# Shaping a minibinder against the immunity protein Imm1

Our target is Imm1, an immunity protein from Saccharomonospora. The site we are looking at combines a patch of beta strands with the loops around it, and it offers a binder both hydrophobic surface and several acidic side chains.

Here is the target sequence, which may be one domain of the protein: MTYHAAITNSSQAHHELPVSTPDDVDELLTVLDRDDVHTVTVRDGEEDPALDVQVHGGYGYLLYAGEELLAYSVGDPDSPALTDRSESAFPAGSGVPLEALRAALREFVDTGGSVPSSVAWQEATVD

And here is our starting minibinder, 68 residues long: ETLARMVEALEYYVYGRPSLTDSQMKAAKREIRVLQVKVSNAEFDTEEERQDLLRRLEEIKEYLKRNS

The binder's first helix meets a target loop at Ser86 and Glu87. Its second helix lies across the strands, near the target's Asp52, Leu70 and Tyr72.

We will compare each design with its parent, the best design up to that point. Every structure and outcome here comes from a predictive model, and no binding has been measured.

## The binder's amino terminus and the loop after helix 2

We begin with Phe44Glu, which is predicted to be neutral. In the parent, this loop phenylalanine has no lasting contact with the target, and the glutamate only grazes the target's Arg85. Even a drastic change in chemistry seems to count for little this far out. We keep the parent.

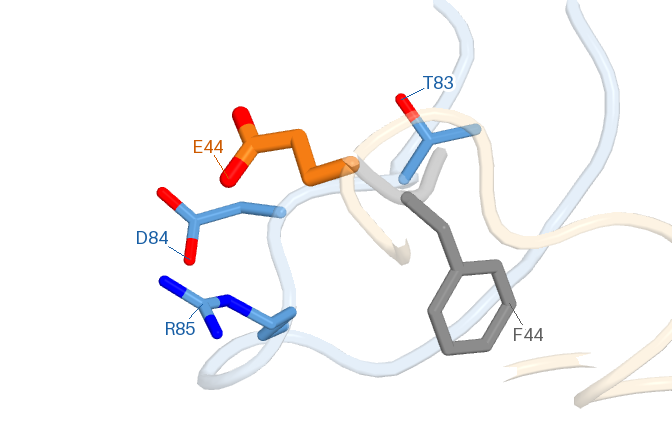
Phe44Glu near target Thr83, Asp84 and Arg85, with the old side chain in gray, the new one in orange and target residues in blue. In every panel, a dashed line is a polar contact in that particular model; the discussion ignores those that don't recur across predictions.

Next is Leu3Thr, in helix 1, and it ranks about level with the parent. Leucine rests against the target's Ser86, whereas threonine makes a backbone-to-backbone hydrogen bond with it. Meanwhile, the binder's Thr2 loses touch with target Glu87. Gain and loss may cancel, and leucine stays.

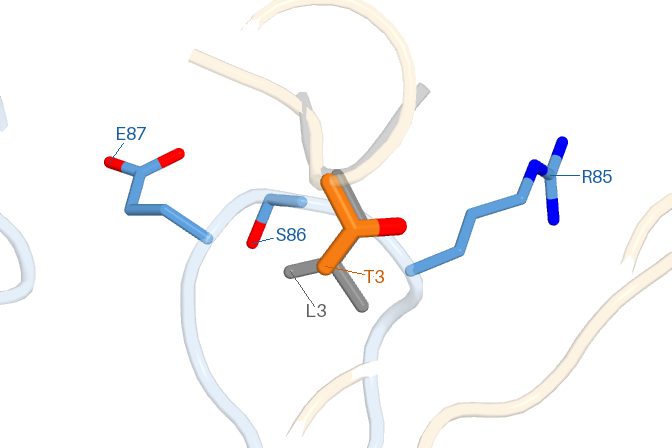
Leu3Thr beside target Arg85, Ser86 and Glu87.

Glu1Ser is expected to leave affinity much as it is. Neither residue engages the target steadily, as is common at a chain end. The binder's Lys38 gives up its contact with target Ala89, at no apparent cost. The parent stands.

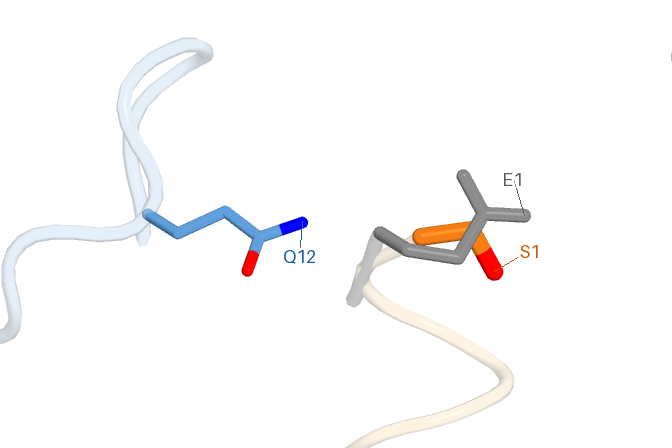
Glu1Ser and target Gln12, with the old binder laid onto the new pose.

What about Glu1Asp? This is also predicted to be neutral. The shorter acid finds no steady partner either, and although the binder's Thr2 gains a hydrogen bond to the backbone of target Ser86, the mutation is not carried forward.

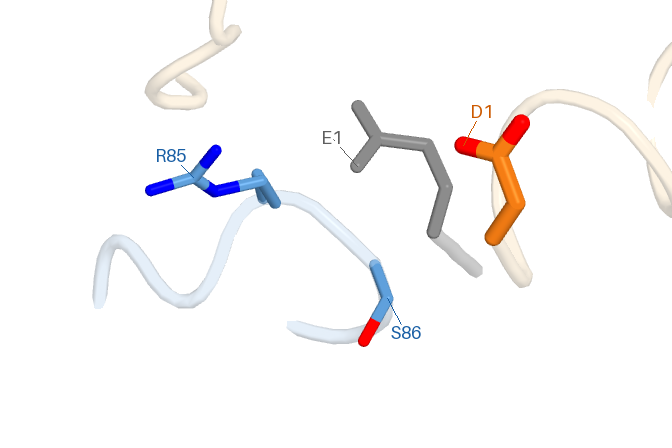
Glu1Asp with target Arg85 and Ser86.

Back in the loop after helix 2, Ala42Ser ranks about the same as the parent. Alanine just brushes the target's Thr83 and Ala89, while serine forms a hydrogen bond to the backbone of target Ser88. Such a bond may do little more than replace one with water. We still have our starting sequence.

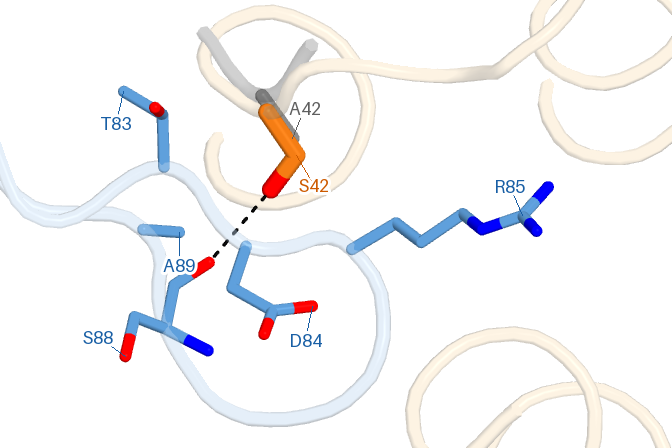
Ala42Ser among target Thr83, Asp84, Arg85, Ser88 and Ala89.

## Around the target's Asp52 and Glu87

Now take Lys38Phe, in helix 2, which is predicted to boost binding. The lysine forms a salt bridge with target Asp52 and touches Ala89. Phenylalanine gives up the bridge, but its ring lies against the target's Asp52, Leu63, Ser88, Ala89 and Phe90. The binder's Arg30 also gains a hydrogen bond to the backbone of target Glu46.

The likely lesson is that filling this partly hydrophobic space is worth more than the charge pair, whose partners must shed water to meet. This design becomes the parent.

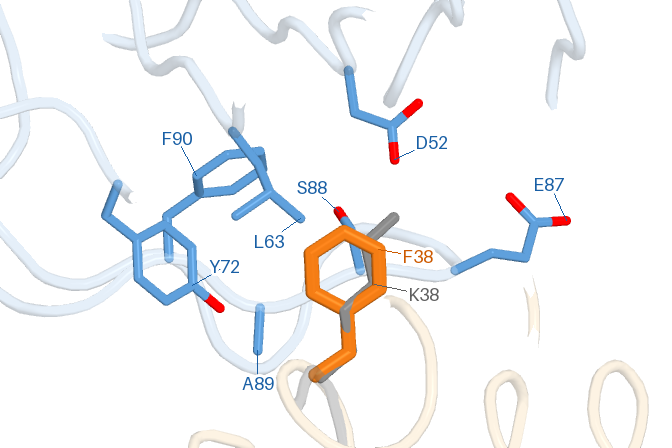
Lys38Phe with target Asp52, Leu63, Tyr72, Ser88, Ala89 and Phe90.

On that background, Met6Arg is expected to enhance affinity. Methionine simply leans on target Glu87. Arginine keeps that contact, donates a hydrogen bond to the same residue's backbone and forms a salt bridge with target Asp52.

Elsewhere, binder Arg30 loses its bond to target Glu46, and binder Arg33 loses a salt bridge with target Asp48. Notice, though, that the target's Asp52 has a positive partner again, now supplied by helix 1, which plausibly outweighs those losses. We carry Arg6 forward along with Phe38.

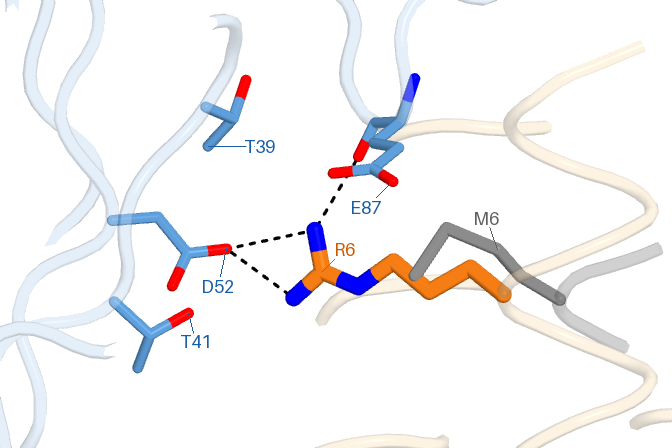
Met6Arg with target Thr39, Thr41, Asp52 and Glu87.

With Leu3Gln, the binder is predicted to bind far more weakly. In this parent, leucine sits against target Arg85 and Glu87, and its backbone bonds to that of Arg85. Glutamine still touches Glu87 but bonds instead to the target backbone at Ser86 and Ser88, and the binder's Arg6 loses its hydrogen bond to target Glu87.

So new hydrogen bonds need not help. These may come at the expense of a better arrangement along the loop. We keep leucine.

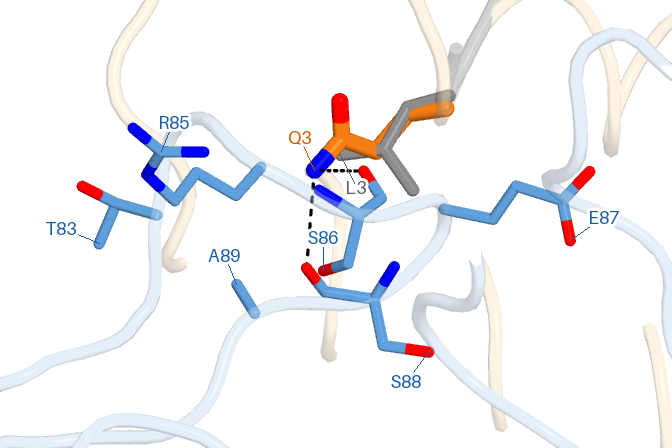
Leu3Gln alongside target Arg85, Ser86, Glu87 and Ser88.

## Along helix 2

Val37Ile makes no appreciable difference to predicted binding. Valine already nestles against the target's Leu70, Tyr72, Ala124 and Val126. Isoleucine retains these neighbors and also reaches Thr125. A small branched hydrophobic residue appears sufficient, and valine stays.

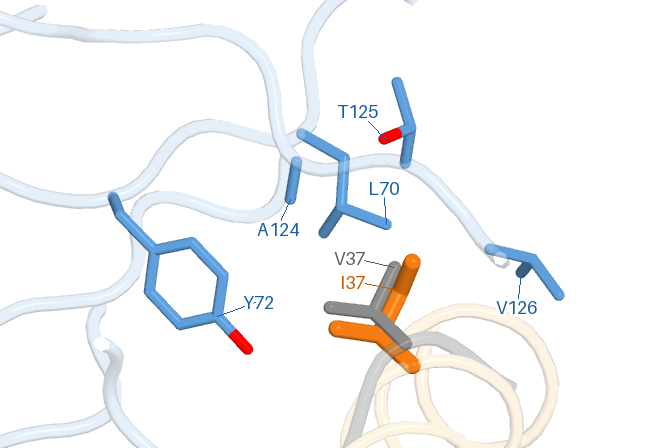
Val37Ile with target Leu70, Tyr72, Ala124, Thr125 and Val126.

Phe38Asn is predicted to diminish binding. Asparagine hydrogen-bonds to target Tyr72 and to the backbone of Ala89, which it also touches. But the ring's contacts with target Asp52, Leu63, Ser88 and Phe90 disappear. The polar bonds apparently cannot repay the loss of covered surface, so the parent keeps its phenylalanine.

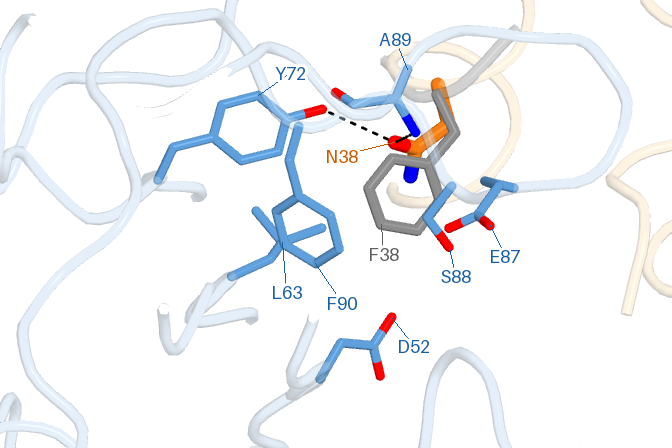
Phe38Asn with target Asp52, Leu63, Tyr72, Ser88, Ala89 and Phe90.

Next comes a pair, Ser23Val/Asn41Ile, and this design is predicted to bind more tightly. At binder position 23, a hydrogen bond to target Glu47 gives way to valine resting against Glu46. At position 41, asparagine only skims the target's Tyr72, Thr83 and Ala89, whereas isoleucine settles onto Ala89, Phe90 and Pro91, a nonpolar stretch that suits it.

The binder's Arg30 also no longer sits close to target Arg43, perhaps easing repulsion, while binder Phe38 loses contact with target Phe90. We cannot divide the credit between the mutations, and both enter the new parent.

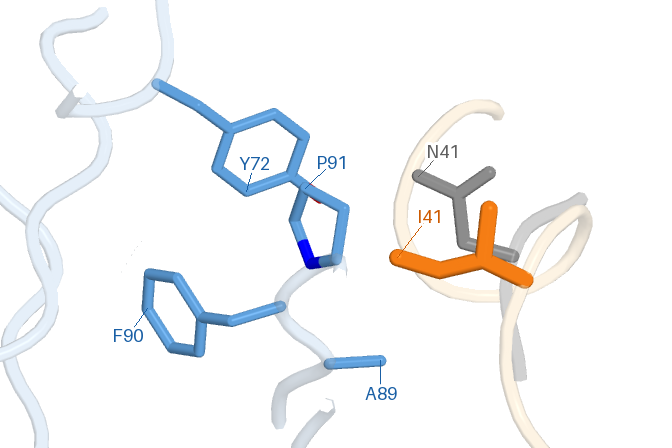
Asn41Ile with target Tyr72, Ala89, Phe90 and Pro91.

Arg5Gln/Phe38Leu ranks far worse than that parent. In helix 1, the binder's Arg5 touches and hydrogen-bonds to target Gln12, while glutamine holds no steady contact. At position 38, leucine keeps the target's Ser88 and Ala89 but loses Asp52, Leu63 and Tyr72.

The binder's Val34 also parts from target Leu63, and binder Arg30 comes against target Asp48 and back near Arg43. With losses on both helices, either mutation could be responsible. We take neither.

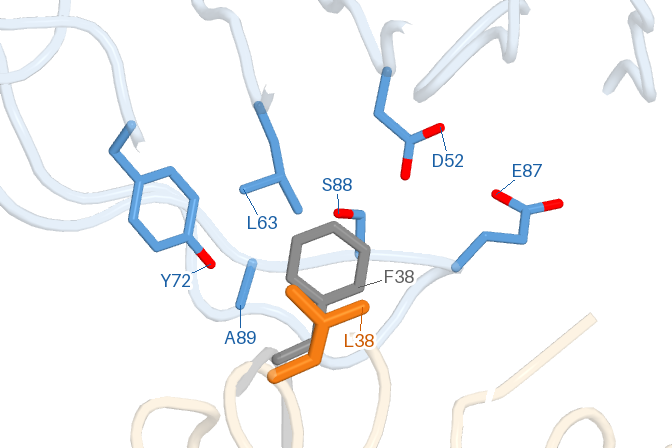
Phe38Leu, from Arg5Gln/Phe38Leu, with target Asp52, Leu63, Tyr72, Ser88 and Ala89.

Phe38Leu/Glu43Tyr is predicted to be strongly deleterious. Leucine again reaches only the target's Ser88 and Ala89. Tyrosine preserves the backbone hydrogen bond with target Thr83 but loses the glutamate's snug contact there, and binder Arg30 again approaches target Arg43.

Suspicion falls on Phe38Leu, which this design shares with the previous one, although neither tests it alone. The parent is unchanged.

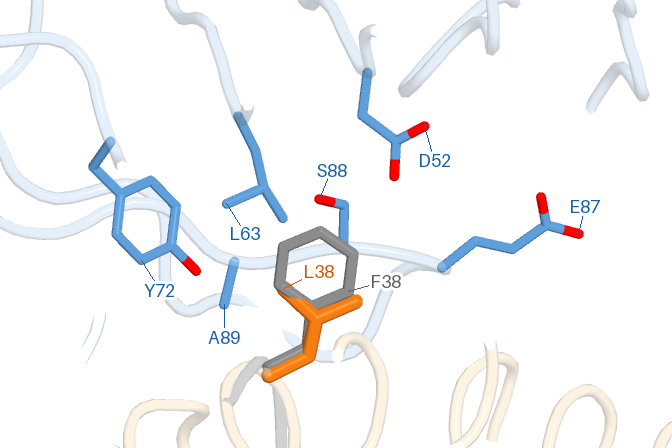
Phe38Leu, from Phe38Leu/Glu43Tyr, with target Asp52, Leu63, Tyr72, Ser88 and Ala89.

Now consider Gln36Arg/Phe38Met, which is predicted to be neutral. At binder position 36, both glutamine and arginine make only glancing contact with target Val126. Methionine retains just the target's Ser88 and Ala89, as leucine does, and binder Arg30 is once more near target Arg43.

The contacts do not explain why this pair fares so much better than the leucine pairs. Methionine's flexibility might help, or the added positive charge might compensate on an acidic target. We stay with the parent.

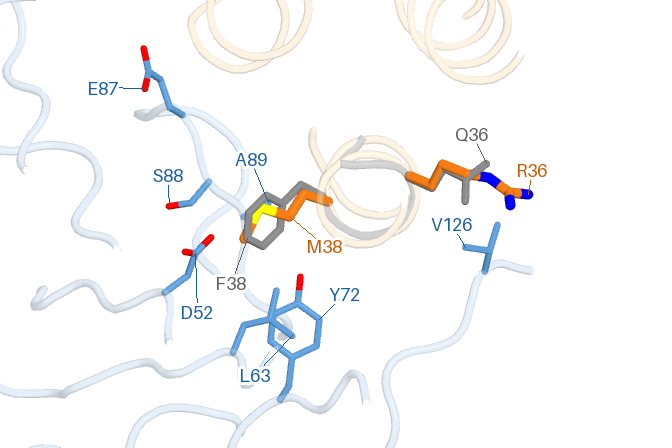
Gln36Arg/Phe38Met with target Asp52, Leu63, Tyr72, Ser88, Ala89 and Val126.

Val37Lys is expected to reduce affinity sharply. The parent's valine fits against target Leu70, Tyr72 and Ala124. With lysine, the binder cannot be placed reliably, so we have no new contacts to read. A reasonable inference is that this hydrophobic patch cannot accommodate a long, charged side chain. Valine is retained.

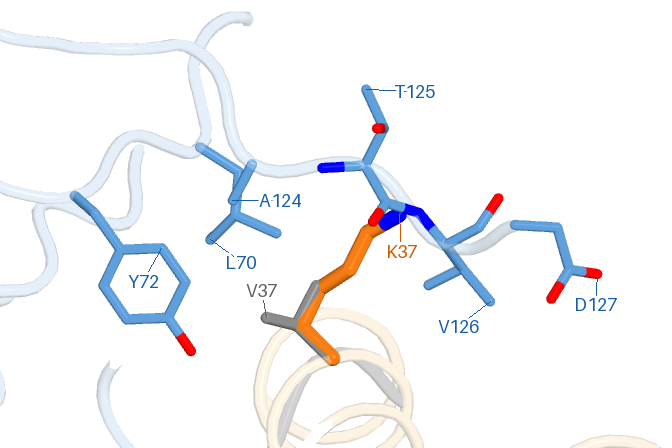
Val37Lys laid onto the parent's pose, with target Leu70, Tyr72 and Ala124 through Asp127.

## Where helix 1 meets the acidic residues

Arg6Tyr ranks worse than the parent. Tyrosine still lies against target Glu87, but the hydrogen bond to that residue's backbone and the salt bridge with target Asp52 are gone. Like methionine earlier, it offers bulk without charge, which suggests that arginine's polar interactions are what matter. Arginine stays.

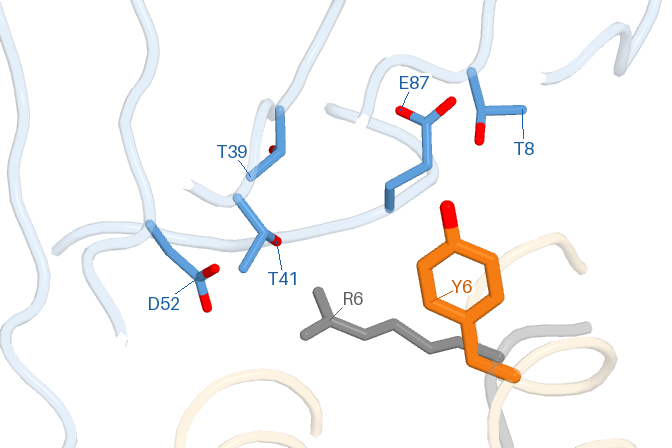
Arg6Tyr with target Thr8, Thr39, Thr41, Asp52 and Glu87.

## The interface as a whole

The best design overall is Met6Arg/Ser23Val/Lys38Phe/Asn41Ile. It ranks far better than the start, and its interface is predicted with confidence.

Here is its sequence: ETLARRVEALEYYVYGRPSLTDVQMKAAKREIRVLQVFVSIAEFDTEEERQDLLRRLEEIKEYLKRNS

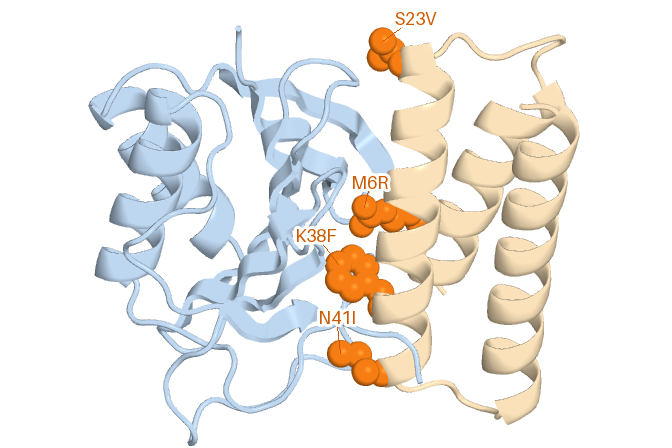
The final complex, with the target in pale blue, the binder in pale orange and the side chains that differ from the start as orange spheres.

So what does Imm1 want from a binder? The predictions favor a hydrophobic face on helix 2. That means valine or isoleucine at position 37, against target Leu70, Tyr72 and Ala124, and phenylalanine at 38, reaching from target Leu63 to Ala89. Methionine at 38 is tolerated, at least alongside Gln36Arg. Valine at 23 and isoleucine at 41 are favored as a pair.

On helix 1, they favor arginine at position 6, to engage target Asp52 and the Glu87 backbone, and leucine at 3, where threonine is tolerated in the starting background. The binder's Arg5 seems worth keeping, though its contribution is not isolated. The changes tried at positions 1, 42 and 44 offer little.

Finally, the predictions argue against glutamine at 3, tyrosine at 6, lysine at 37, and asparagine or probably leucine at 38. They favor covering the target's hydrophobic patch with nonpolar side chains and pairing its nearby Asp52 with a positive charge from the neighboring helix.